Substitutions in a minibinder against a Cyprinidae pyrin domain-containing protein

The target was a pyrin domain-containing protein from Cyprinidae.

Target sequence: MASVKRLLYDTLDDLEEGKLKRFKSFLREDGPIPASVLGKADATDTVDQMLDCLGPESAVKITLDILKKMNQNQLAKCLEDKHTEVVLSFGSEKKHTEGNPVADIGLRLPLYS

Starting binder sequence: SKEERKRIIYEIYLKMYDILERLQRRIRRTTDPGTRARYIRQFDRKKYLFGRLFARLVAELNQ

Predicted structure:
């Protein structure tokens, strides 16, 4: 099963020539990533920055929102469908904790004191 | 239909994730050690309970 990171790479790689610049423009307006970082970022760098700043599910959410604003509705639907299957796989790959099957919701606490 | 059930389960997952993410942000902003420890315990409990529910929902999808 492809990871969220792979899904985002594939999605941004599927943008038509020149659309990445517009995607980054929306991301600069709506996200916490500094404009100086985004200005130099290729598709891979952009995904890495979204994941670092927002985490995986929030990165998918903001990507879907931006794609819809750009009228990239088929690409947005494709990403949403693939993300659904990744998420469902989390429920199938469960561990037993305290005698119960437990899915790993994909969010971790940061390691702070 | 199965596709409708998948969409419903996906939306439930997104809501669970949003709840946990908001609590994580609260933990990050909390400086008092005792209060932060209580929020971390709340996060761990909610994540456990959500994980149980989600595992059941996915198991029922194919039944």
């Amino acid at each position: 099963m492809a990871s969220v990171k792979r899904l985002l790479y594939d999605t941004l790689d599927d943008l038509e020539e020149g659309k990445l610049k517009r995607f980054k423009s929306f991301l600069r307006e709506d996200g916490p990533i500094p404009a100086s970082v985004l200005g130099k970022a290729d598709a891979t760098d952009t995904v890495d920055q979204m994941l670092d700043c927002l985490g995986p599910e929030s990165a998918v959410k903001i990507t879907l929102d931006i794609l819809k604003k750009m009228n990239q509705n088929q690409l947005a639907k494709c990403l949403e469908d693939k993300h659904t299957e990744v998420v469902l796989s989390f429920g199938s790959e469960k561990k037993h904790t305290e005698g119960n099957p437990v899915a790993d919701i994909g969010l971790r606490l940061p390691l702070y004191s | 239909s199965k596709e409708e059930r998948k969409r419903i389960i996906y939306e439930i997952y997104l809501k669970m994730y949003d709840i946990l993410e908001r609590l994580q942000r609260r933990i990050r902003r909390t400086t008092d050690p005792g209060t932060r420890a209580r929020y971390i315990r709340q996060f761990d409990r909610k994540k456990y309970l959500f994980g149980r529910l989600f595992a059941r929902l996915v198991a029922e999808l194919n039944q």

All structures and binding effects described here were computed, and only experiments could confirm them.

K6M+F43T was a predicted loss for binding relative to the starting binder, which served as the first reference. In the binder's first helix, M6 still touched target L88 but could not make the lysine's salt bridge to target E85. In the second helix, the small T43 lost the phenylalanine's contacts with target L107 and L109, and the binder shifted. Either substitution could have been responsible, and neither was kept.

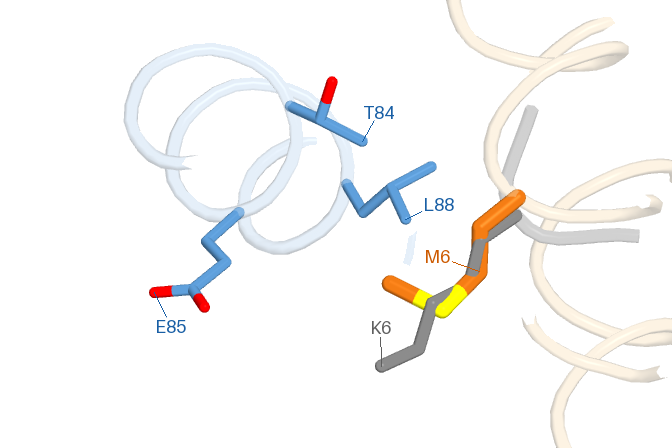
K6M near target T84, E85 and L88, with the old side chain in gray, the new one in orange and target residues in blue. Only one of the repeated predictions is pictured each time, with dashes for its possible hydrogen bonds; the text counts only contacts that most of the models share.

According to the structural model, G51P+V58L greatly decreased binding to the target. Binder G51, in the second helix, had formed a backbone-to-backbone hydrogen bond with target A103. Proline, which has no amide hydrogen and tends to distort helices, lost that bond and touched target V102 instead. Binder L58 meanwhile exchanged target G91 for L88. The proline was the likelier culprit, although it was not tested alone.

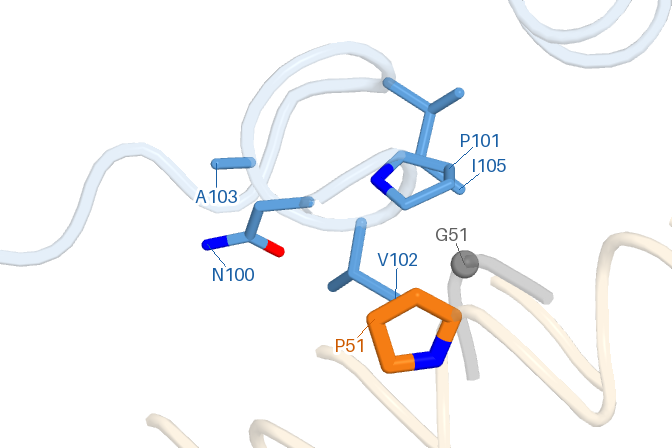
G51P beside target residues N100 to A103 and I105.

The M16L+F54L change seemed to hurt predicted binding badly. Binder M16 had only grazed target I105, but binder F54 had nestled among target V87, F90, G91, A103 and I105. Leucine at position 54 kept only I105, and the binder moved on the target. This suggested that the largely nonpolar pocket needed the breadth of an aromatic ring, though a contribution from M16L could not be excluded.

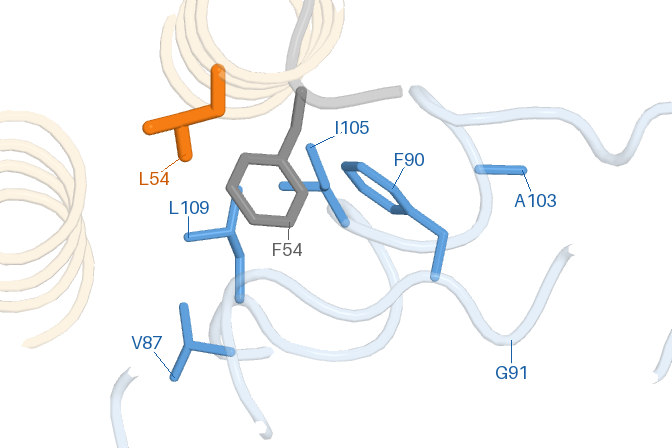
F54L among target V87, F90, G91, A103 and I105.

In predicted binding, the Y17A+Q24N variant outperformed the reference. Both first-helix side chains became shorter. Binder A17 kept target E57 but let go of L107, and binder N24 only brushed target P110 and L111, where glutamine had lain along L107 to P110. Binder E21, however, gained contact with target G55 and a hydrogen bond to the E57 backbone, despite nearing that residue's negative charge. Removing bulk may have let the helix settle closer there. The pair was carried forward together as the new reference.

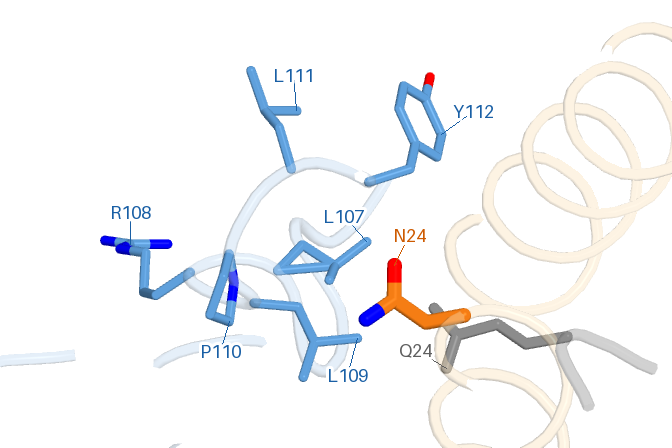
Q24N beside the target loop from L107 to Y112.

L14Y was a loss for computed binding. Binder L14, in the first helix, had only lightly touched target K61 and H83. The tyrosine pressed against both, reached target E57, and hydrogen-bonded to the backbone of E57 and K61. These added contacts did not explain the result, and showed that a busier interface need not be a better one. Leucine stayed.

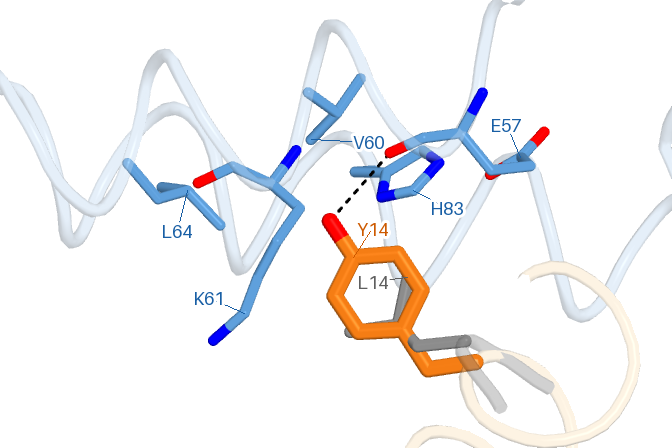
L14Y near target E57, V60, K61, L64 and H83.

The model indicated that E21Y+F43E sharply decreased binding, and it could not place this variant reliably on the target. In the reference, binder E21 had hydrogen-bonded to target S58 and to the backbone of E57 and S58, while binder F43 sat at the edge of target L109. Losing that polar network, or putting a charge beside a leucine, could each have been costly, but there were no trustworthy new contacts to judge by.

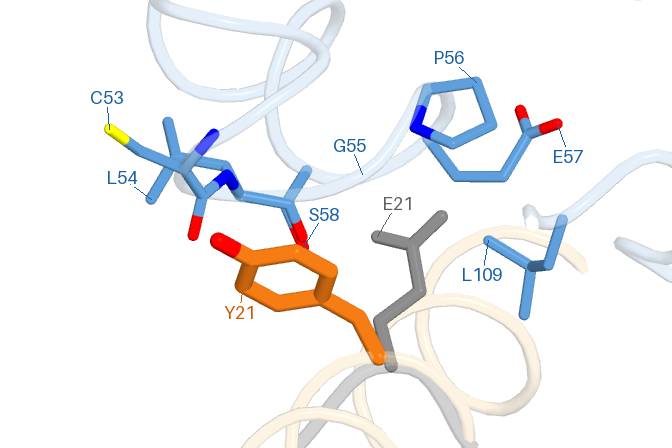
E21Y, with the variant laid onto the earlier design's pose, near target C53 to S58.

The L20E change appeared to do heavy damage to predicted binding. Binder L20, in the first helix, had rested against target I105; the glutamate lay against target L107 instead. Neighboring binder E21 also lost its contact with target G55 and its hydrogen bond to the E57 backbone. A carboxylate pays a steep price for giving up water next to hydrocarbon side chains, which probably made it a poor match for this stretch of the target.

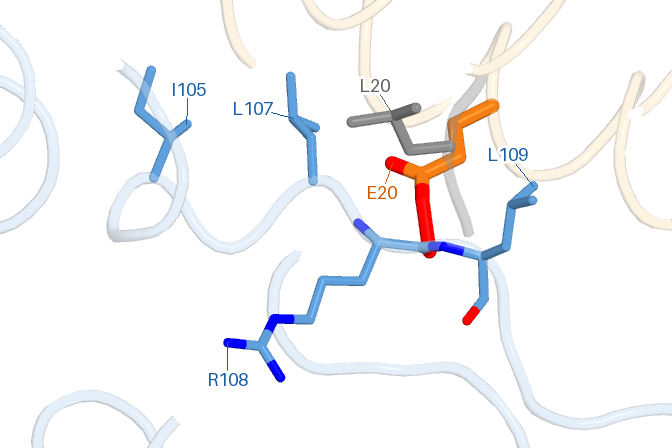
L20E near target I105, L107, R108 and L109.

The modelled binding of the Y13K+Y48H variant fell far below that of the reference. Binder Y13 had hydrogen-bonded to target E57 and the G106 backbone while its ring touched V87, F90 and I105. Lysine made a salt bridge with E57 but lost F90 and G106. In the second helix, H48 gave up the tyrosine's contacts with target T97, N100 and V102. The new salt bridge evidently could not offset the combined losses.

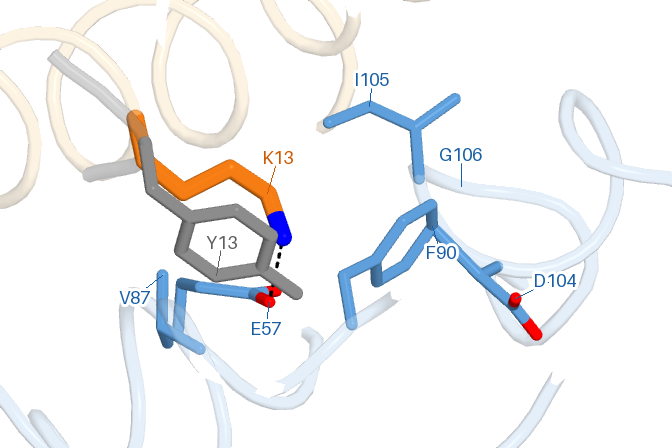
Y13K among target E57, V87, F90, I105 and G106.

E21W+L61V came out as a predicted loss for binding. Binder W21 spread over target L54, G55, P56 and L107 and hydrogen-bonded to the L54 backbone, but the glutamate's bonds to E57 and S58 disappeared, as did the bond from binder R25 to target L54. Near the binder's C-terminus, the shorter V61 no longer reached target L88. The tryptophan's broad contact may simply have been worth less than what the pair removed.

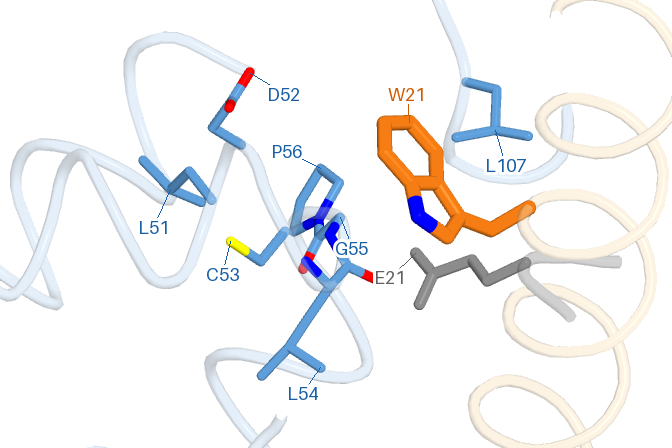
E21W beside target L54, G55, P56 and L107.

According to the model, Y48A decreased binding to the target. Binder Y48 had lain against target T97 and V102 and hydrogen-bonded to N100, all beyond the reach of alanine. The salt bridge from binder K47 to target D104 and the backbone bond from binder G51 to target A103 went as well. In this reference, the ring seemed to help hold that segment of the target against the second helix.

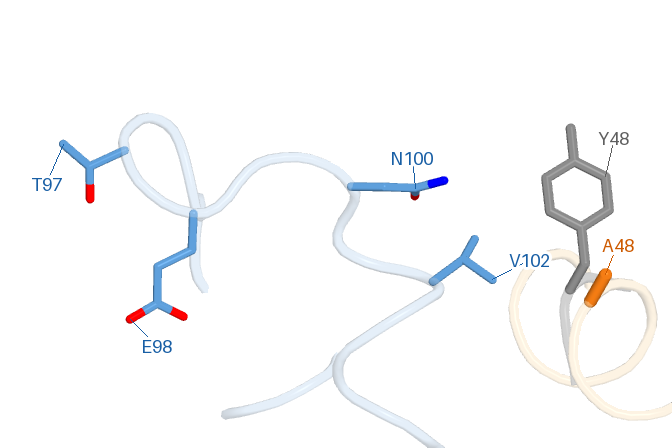
Y48A near target T97, E98, N100 and V102.

The D18T change seemed to help predicted binding. Binder D18, in the first helix, had scarcely met target S58, whereas threonine sat against both S58 and K61, and binder L14 also closed in on K61. Threonine offers a methyl group for packing, and it removed a negative charge near target E57; either feature could have suited this spot. D18T joined Y17A+Q24N in the new reference.

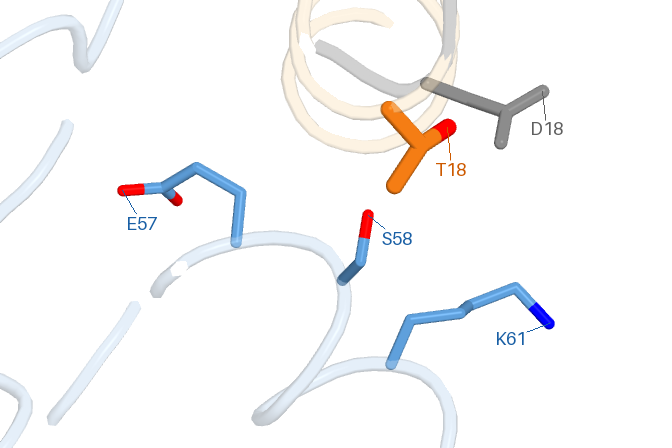
D18T beside target E57, S58 and K61.

Made again on this new reference, the Y48A variant roughly matched it in predicted binding. Alanine once more lost the tyrosine's contacts, here with target T97, E98, N100 and V102. This time the binder repositioned, with its Y13 leaving target F90 and I105 for P101 and V102, and its K47 also meeting V102. The rearrangement may have compensated, so the value of Y48 apparently depended on context. Tyrosine was retained.

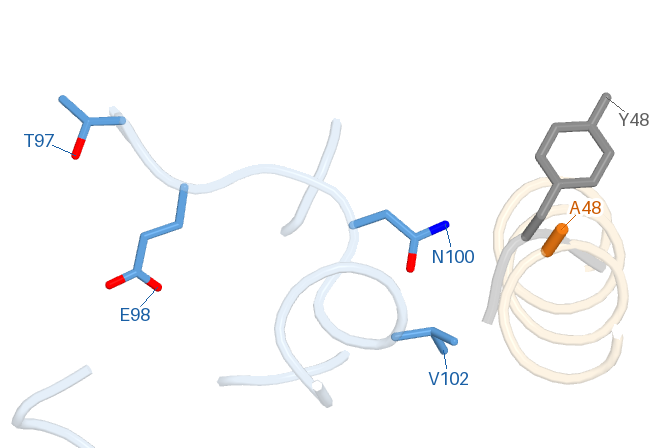
Y48A near target T97, E98, N100 and V102.

I40K+Y48A was predicted to be about neutral for binding. In the second helix, binder K40 touched target L111 where isoleucine had touched Y112. Binder A48 again made no lasting contact, and the bonds to target A103 and D104 were lost, while binder F54 picked up target P101 and V102. Those new contacts perhaps balanced the losses, and the reference was unchanged.

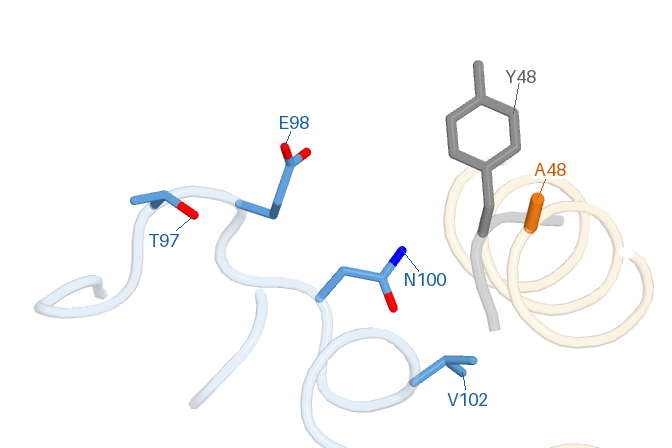
Y48A, from the I40K+Y48A design, with target T97, E98, N100 and V102.

In the structural model, A55L left binding essentially unaffected. Binder A55, in the second helix, had faced target K94 and V102; the larger leucine met G91 and I105 instead. Binder Y48 lost target T97 and N100, and binder G51 lost its backbone bond to target A103. The extra bulk appeared to trade one set of contacts for another, and alanine stayed.

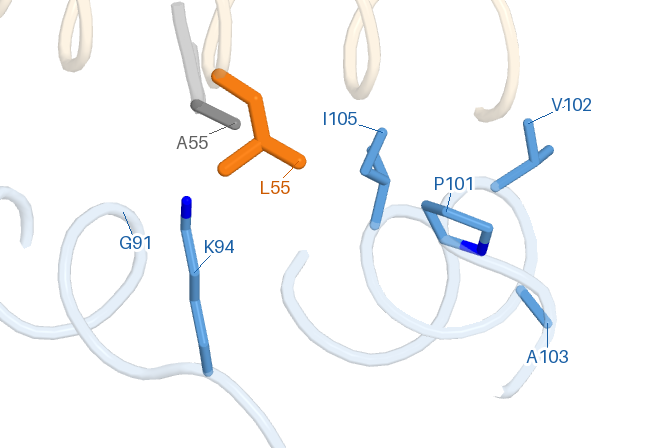
A55L among target G91, K94, V102, A103 and I105.

The I40K+R56S change seemed to do little to predicted binding. Binder K40 lay against target Y112 as isoleucine had, plausibly through the hydrocarbon part of its side chain. Binder position 56, also in the second helix, made no persistent contact as either arginine or serine. With the interface so little altered, the flat result was unsurprising, and neither substitution was adopted.

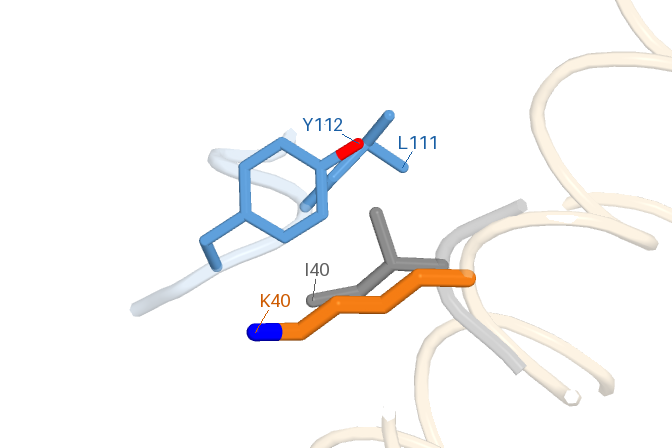
I40K, from the I40K+R56S design, beside target L111 and Y112.

The variant with I40K alone paralleled the reference in computed binding. Here binder K40 had no stable partner, and binder R28 came to rest against target Y112. Lysine at position 40 had now touched target L111, Y112 or nothing with much the same outcome, which suggested that this contact mattered little. Isoleucine was kept.

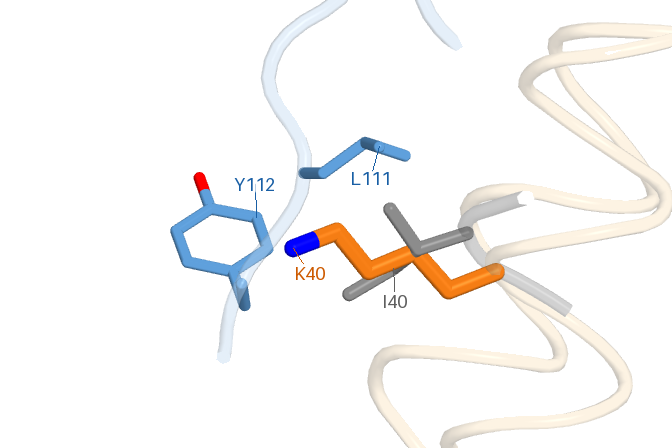
I40K beside target L111 and Y112.

A59D was binding-neutral in the prediction. Binder A59, late in the second helix, had been just within reach of target K94, and aspartate formed a salt bridge with it. Charges at the rim of an interface are often already well satisfied by water, which may be why pairing them brought no clear benefit. The substitution was not carried forward.

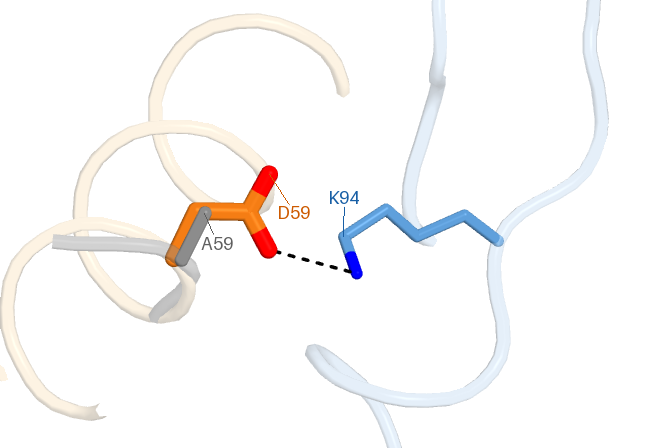
A59D beside target K94.

By the model's estimate, I40K+A55L left binding about where it was. Binder K40 kept target Y112, while binder L55 exchanged target K94 and V102 for I105. Binder L14 and L20 gained target E57 and L109, respectively, but binder Y13 lost I105 and its hydrogen bond to E57, and binder K47 lost target D104. As with each substitution alone, the gains and losses apparently cancelled, and the reference stood.

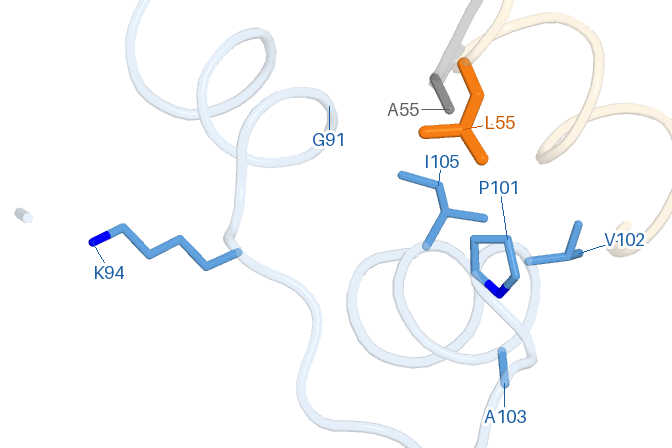
A55L, from the I40K+A55L design, near target G91, K94, V102 and I105.

The L20Y+F43R change seemed to hurt modelled binding. Binder L20 had touched target I105 and L107, and binder F43 had shared L107. Tyrosine at position 20 only skimmed target L109, arginine at position 43 found no regular partner, and the binder slid, losing its salt bridge to target D104. The result was consistent with this nonpolar patch favoring the original hydrophobic pair, though the two effects could not be separated.

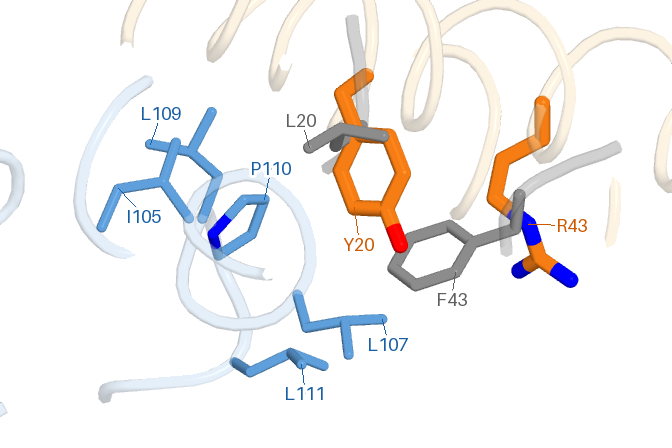
L20Y+F43R near target I105, L107, L109, P110 and L111.

The best design overall therefore carried Y17A+D18T+Q24N. Its predicted binding was far better than that of the starting binder, and its interface was modelled with confidence.

Final binder sequence: SKEERKRIIYEIYLKMATILERLNRRIRRTTDPGTRARYIRQFDRKKYLFGRLFARLVAELNQ

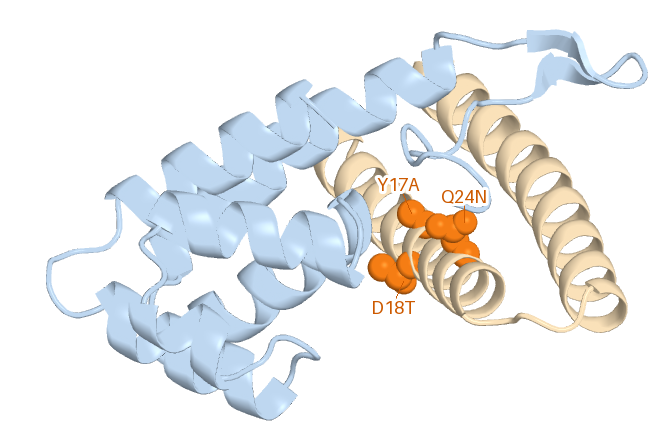
The whole final complex, with the target in pale blue, the binder in pale orange and the side chains that differ from the start as orange spheres.

Taken together, the predictions favored a hydrophobic center, with binder Y13 and F54 against target V87, F90 and I105, and binder L20 and F43 against the I105 to L107 stretch. They favored keeping binder G51 for its backbone bond to target A103, along with binder K6 and L61 around target E85 and L88. Of these positions only 20 was changed alone, so the evidence for the others came from paired substitutions. Near target G55 to K61, the preference was for compact side chains, A17 and T18, beside the hydrogen-bonding binder E21, with the shorter N24 accompanying A17.

The predictions argued against a negative charge at binder position 20, tyrosine at 14 and, less directly, proline at 51, large aromatics at 21, polar residues at 43 and loss of the rings at 13 and 54. Binder Y48 mattered in one context but not another, and positions 40, 55, 56 and 59 tolerated the substitutions tried. Extra contacts and new salt bridges were no guarantee of better predicted binding; both improvements came from small side chains along the first helix, with the hydrophobic center left in place.